Client: This site on a DUF2513 domain-containing protein from Celeribacter halophilus mixes exposed hydrocarbon with charges of both signs. How does a minibinder cover one while satisfying the other?

The target is MKRDPQIVRKILLEMETSEVNHFEEKLAIRGVLSKADTEQGKQNRTRAEHIRWMMDEGLIGMVPGSDVHVRVTAKGCDFLDAVRNDKIWKRTLDKLKVVGGEASLDVIKSIASKILLSVIESGLNQ

The starting binder is SRRRRERERRYVLELASDVRDVVREAMAEARLEDDKEVLQEALDFLDEVEKEARRPGGPTEEYFREAAHVLRLLRKEVRDKLARLRRAQ

A model of the two together, with the target as the first chain:
Amino acid sequence: MKRDPQIVRKILLEMETSEVNHFEEKLAIRGVLSKADTEQGKQNRTRAEHIRWMMDEGLIGMVPGSDVHVRVTAKGCDFLDAVRNDKIWKRTLDKLKVVGGEASLDVIKSIASKILLSVIESGLNQ
Amino acid sequence: SRRRRERERRYVLELASDVRDVVREAMAEARLEDDKEVLQEALDFLDEVEKEARRPGGPTEEYFREAAHVLRLLRKEVRDKLARLRRAQ
């Protein structure tokens, strides 16, 4: 699987704004599309593999007491807080290009958090 | 056979047209951008299936059977989504 942090961020943003049942309804349609031998099906399979990776990393997990429903975990919320802002995210991606290769989600979060903290401190100092 | 493949091509194109109609109905009822996005993914899939189904000398009989299977599943899921959208109104 080619890891794309843009897909990770997009999924977290979607989960933040969706009710649990609503997100699952969209997954049902996307799950059907992922079966197709088409470019759209390929995109939906890639999305599903990223959800699995995010579960493995602990950004997404099962709702306590449920076998069916998923939610963004505390770790996932912390990641999203660092990368939610488009300007912070663009700066984060620019720094990742300098490093080259793929970075872990922990590294991406660390870069984004440092940029975010710098912006907050600048605003406080006026 | 050629005749069997041609019947399956026609079936897939007719089914894709039916599914497209249901997706368009659901799109018209959708208010949330997230719902419109997933329904657009369905429309993009339908465009690809119809393009491939019309390609001369291209699709196998197996392709048509698999496409029909996915189209029937999609029709069911979108009909279910449409019903939920209408209840939420």

Consultant: It approaches with its second and third helices. All structures and binding effects here are computed predictions, not experimental measurements. Each design is compared with the template, the best binder so far.

Client: Take F45R. The binder's Phe45, in helix 2, rests against target Leu33, Ala36, Thr38 and Gln40.

Consultant: Predicted affinity falls sharply, and no reliable pose emerges. A charged side chain probably suits this partly nonpolar patch poorly.

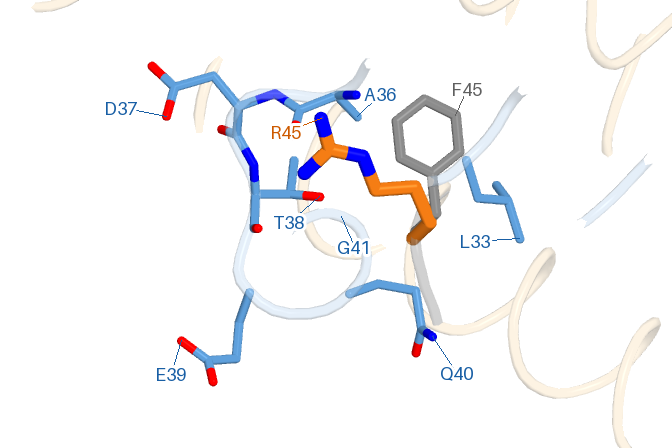
F45R overlaid on the earlier pose near target Leu33, Ala36, Thr38 and Gln40, with the old side chain gray, the new orange and target residues blue. Dashes in these pictures mark polar contacts in a single prediction; some don't hold up in repeat predictions, and the text doesn't count them.

Client: What about E48T+E77Y? Glu48 touches target Thr38 and Glu39 and hydrogen-bonds to the backbone of Glu39 and Gln40. Glu77, in helix 3, grazes target Ala28, Ile29 and Val32.

Consultant: Predicted affinity is far lower, and the binder's placement is uncertain. Threonine may not reach that backbone, or tyrosine may crowd the interface.

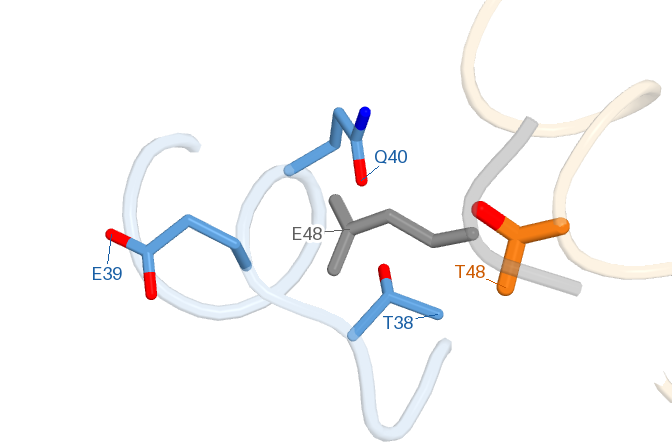
E48T beside target Thr38, Glu39 and Gln40.

Client: And E37D+E41D+E48F? Besides Glu48, this changes Glu37, salt-bridged to target Lys10 and Arg30, and Glu41, which pairs with Arg30, touches Gln40 and hydrogen-bonds to Asn44.

Consultant: Predicted affinity decreases greatly, without a dependable pose. Shorter acids and a ring unable to replace Glu48's hydrogen bonds could each contribute.

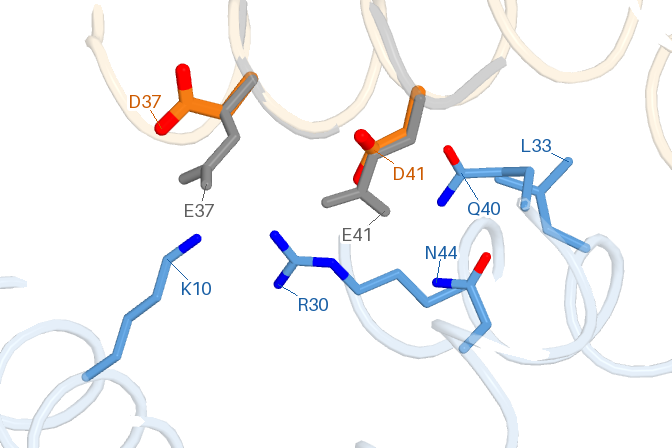
E37D and E41D overlaid on the earlier pose near target Lys10, Arg30 and Asn44.

Client: A42R replaces an alanine that just brushes target Leu33.

Consultant: This is expected to be a much weaker binder, with no trustworthy pose. There may be little room for a long, charged side chain.

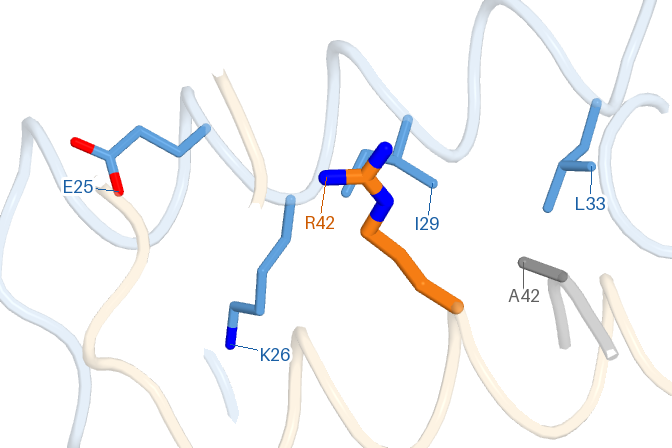
A42R overlaid on the earlier pose near target Ile29 and Leu33.

Client: F45W+E48S+V49A alters Phe45 and Glu48, both against the target's Thr38 loop, and Val49, which skims Thr38.

Consultant: Predicted affinity falls steeply, and the pose is unresolved. A larger ring beside smaller neighbors may fit the loop badly.

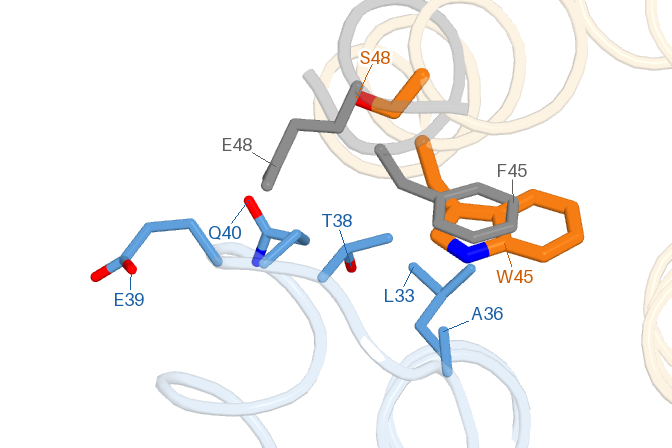
F45W and E48S near target Leu33, Thr38 and Gln40.

Client: How about V70I, in helix 3? Val70 lies against target Lys35 and Ala36.

Consultant: Predicted affinity rises, making this the template. Ile70 has the same partners, so its extra carbon presumably fills the space better.

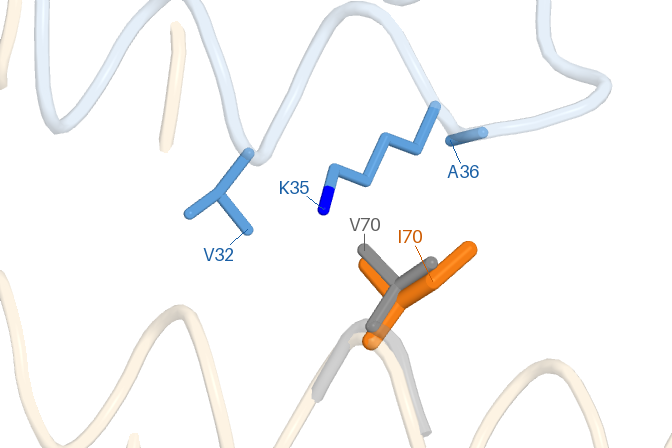
V70I beside target Val32, Lys35 and Ala36.

Client: L73E changes a leucine touching target Val32 and Lys35.

Consultant: Predicted affinity is lower. Glu73 finds no lasting partner, so nonpolar contact seems to be lost without compensation.

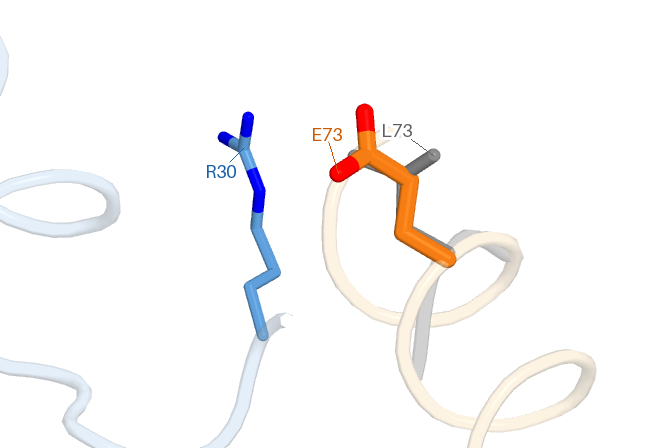
L73E with target Arg30, the old binder overlaid on the new pose.

Client: And L73E+E77A+D80I? Leu73 has those same neighbors, Glu77 touches target Ala28, and Asp80 has no consistent partner.

Consultant: Predicted affinity increases, and all three mutations enter the template. Glu73 now touches target Val32 and salt-bridges to Lys35, while Ala77 and Val78 meet target Ile29. Ile80 makes no persistent contact here. Removing nearby acids may let Glu73 settle and the helix sit closer, but the individual contributions are unknown.

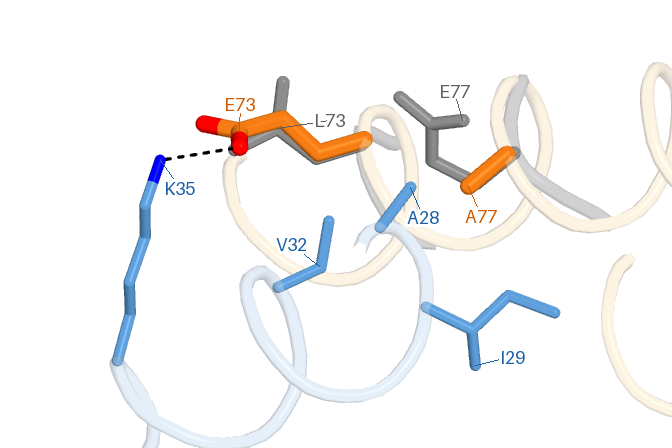
L73E and E77A near target Ala28, Ile29, Val32 and Lys35.

Client: E41Q+E48R+I70W changes Glu41 at target Arg30, Glu48 at the loop backbone, and Ile70 at Lys35 and Ala36.

Consultant: Predicted affinity decreases sharply. Gln41 keeps only target Gln40, Trp70 only Lys35, and Arg48 has no stable contact. Glu37 also loses Arg30, and Phe45 loses Thr38 and Gln40, suggesting that helix 2 loosens.

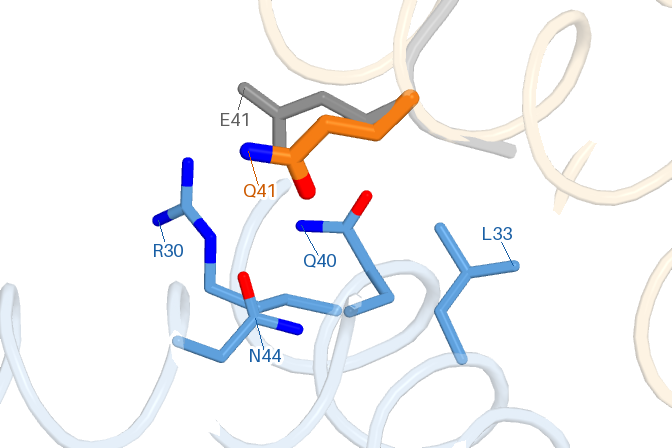
E41Q near target Arg30, Gln40 and Asn44.

Client: What of A67H+K81L, in helix 3? Ala67 has no regular partner. Lys81 touches target Ile29 and salt-bridges to Glu25.

Consultant: This is expected to be a stronger binder and becomes the template. His67 meets target Asp37 and hydrogen-bonds to its backbone. Leu81 gives up the salt bridge but keeps Ile29, and Arg84 gains target His22, though it nears the like-charged Lys26. The added loop contact, the nonpolar match at Ile29, or both could be responsible.

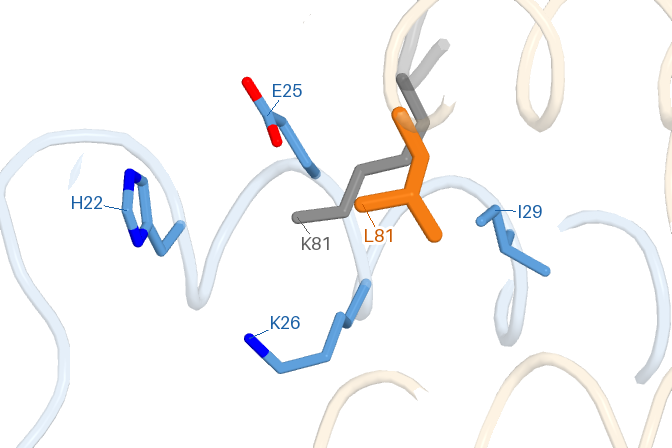
K81L near target Glu25, Lys26 and Ile29.

Client: E41D+L81Y shortens the acid linking target Arg30, Gln40 and Asn44, and replaces the leucine on Ile29.

Consultant: Predicted affinity is much lower. Asp41 retains only Arg30, and Glu48 loses its hydrogen bond to the target's Glu39 backbone. Tyr81 spreads over target Glu25, Lys26 and Ile29, but broader contact evidently need not mean a better fit.

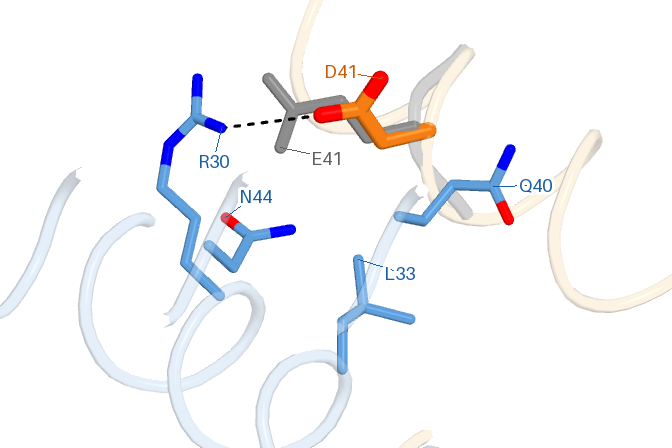
E41D near target Arg30, Gln40 and Asn44.

Client: E41R+D44T+E48M replaces the glutamates at target Arg30 and the loop backbone, plus Asp44, which grazes target Gln40.

Consultant: Predicted affinity falls heavily, with no credible pose. Arg41 would plausibly repel Arg30, and methionine is a poor hydrogen-bond acceptor.

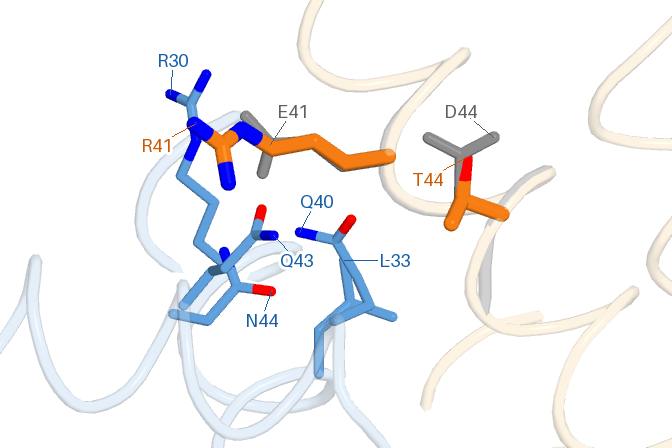
E41R and D44T overlaid on the earlier pose near target Arg30, Gln40 and Asn44.

Client: Consider E37Q+E41N+V49I. Both glutamates pair with target Arg30, Glu37 also with Lys10, and Val49 only skims Thr38.

Consultant: A much weaker binder is expected. Ile49 settles against target Thr38, but Gln37 has no steady partner and Asn41 keeps only Gln40. Neutral amides cannot form the salt bridges, which likely matters most.

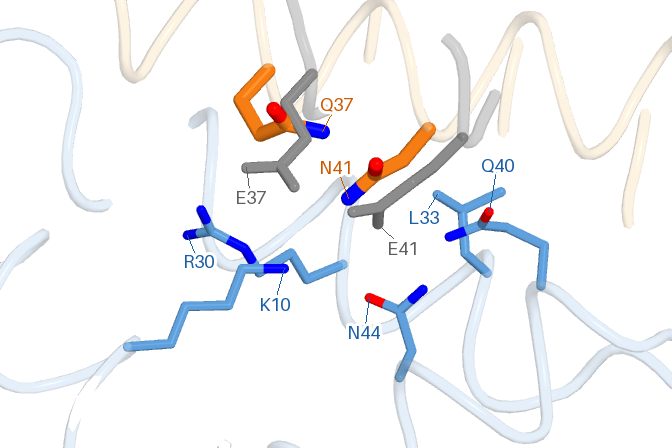
E37Q and E41N near target Lys10, Arg30 and Asn44.

Client: And E41D+D44E+L74F? Glu41 links target Arg30, Gln40 and Asn44, Asp44 brushes Gln40, and Leu74 sits against Leu33.

Consultant: Predicted affinity decreases. Asp41 keeps target Arg30 and Gln40 but not Asn44, Glu44 hydrogen-bonds to Gln40, and Phe74 covers Ile29, Val32 and Leu33. However, Glu37 loses Arg30 and His67 loses its backbone hydrogen bond, perhaps outweighing those gains.

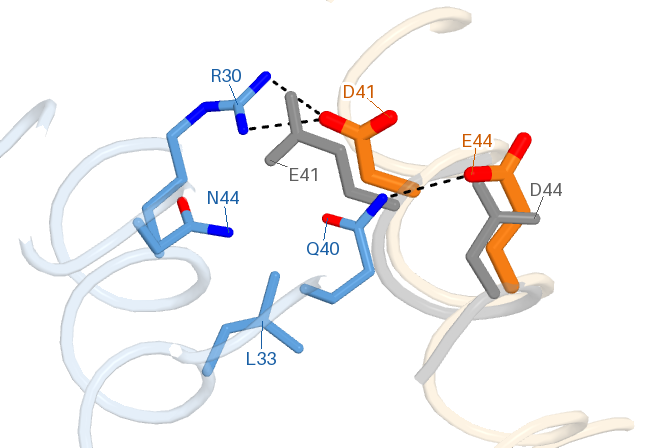
E41D and D44E near target Arg30, Gln40 and Asn44.

Client: In D35K+F45I+E48Q, the outgoing Asp35 pairs with target Lys26, Phe45 spans Leu33 and the loop, and Glu48 binds the loop backbone.

Consultant: Predicted affinity is far lower. Lys35 of the binder pairs with target Glu25, Gln48 preserves the backbone hydrogen bonds, and Ile45 loses Thr38. The contacts hardly explain so large a drop, though losing the ring or the negative charges might.

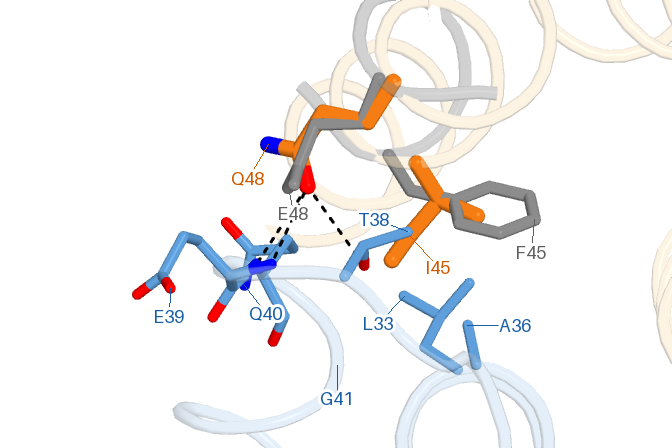
F45I and E48Q near target Leu33, Thr38, Glu39 and Gln40.

Client: What about A77F+R84A? Ala77 touches target Ile29. Arg84 meets target His22 and salt-bridges to Glu25, near Lys26.

Consultant: Predicted affinity falls. Phe77 contacts target Ala28 and Val32 instead, Ala84 scarcely reaches His22 and Glu25, and Ile80 loses a contact it has with Glu25 in the template. The missing salt bridge or the added bulk could be the cause.

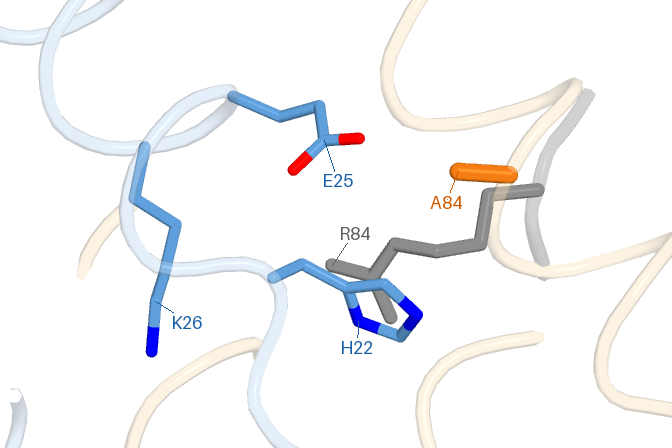
R84A near target His22, Glu25 and Lys26.

Client: And E41N alone, at the glutamate joining target Arg30, Gln40 and Asn44?

Consultant: Predicted affinity decreases greatly. Asn41 keeps only Gln40, and Glu48 loses its backbone hydrogen bonds. This suggests that Glu41's charge and reach help position its neighbors too.

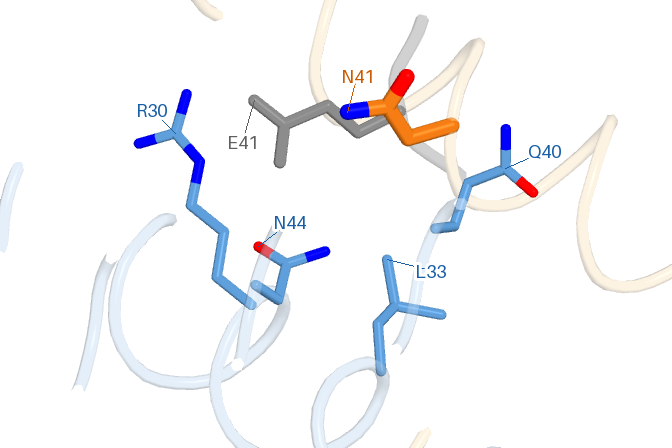
E41N near target Arg30, Gln40 and Asn44.

Client: Which design is best overall?

Consultant: The template carrying A67H+V70I+L73E+E77A+D80I+K81L, all in helix 3. Its predicted affinity is far higher than the starting binder's, and its interface is confidently modelled.

Its sequence is SRRRRERERRYVLELASDVRDVVREAMAEARLEDDKEVLQEALDFLDEVEKEARRPGGPTEEYFREHAHILRELRKAVRILLARLRRAQ

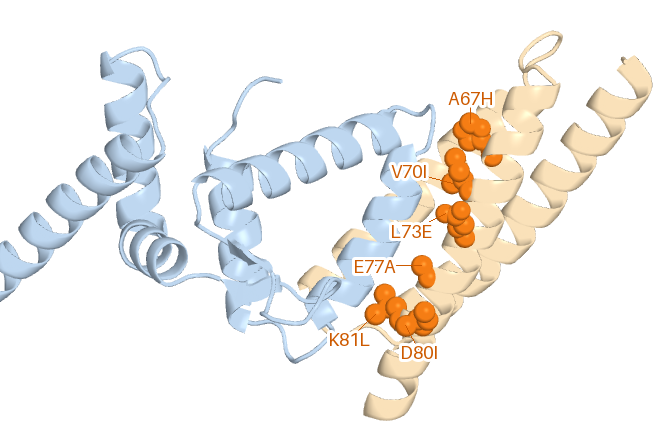
The final complex, with the target pale blue, the binder pale orange and side chains that differ from the start as orange spheres.

Client: So what does this target want?

Consultant: On helix 2, the predictions favor long acids: Glu37 at target Lys10 and Arg30, Glu41 at Arg30 and Asn44, and Glu48 at the Glu39 and Gln40 backbone. Only Glu41 is mutated alone, so its case is clearest. They also favor Phe45 over target Leu33 and the loop, with a small residue at binder position 42.

On helix 3, they favor modest nonpolar side chains: Ile70 at target Lys35 and Ala36, Leu74 at Leu33, and Ala77 and Leu81 at Ile29. Polar partners flank these, with His67 at target Asp37 and Arg84 at Glu25. Glu73 is favored only alongside Ala77 and Ile80.

They disfavor arginine at binder positions 42 and 45, and shortening or neutralizing Glu41. Every design adding a large aromatic residue at 70, 74, 77 or 81 also has lower predicted affinity, though always with other mutations present.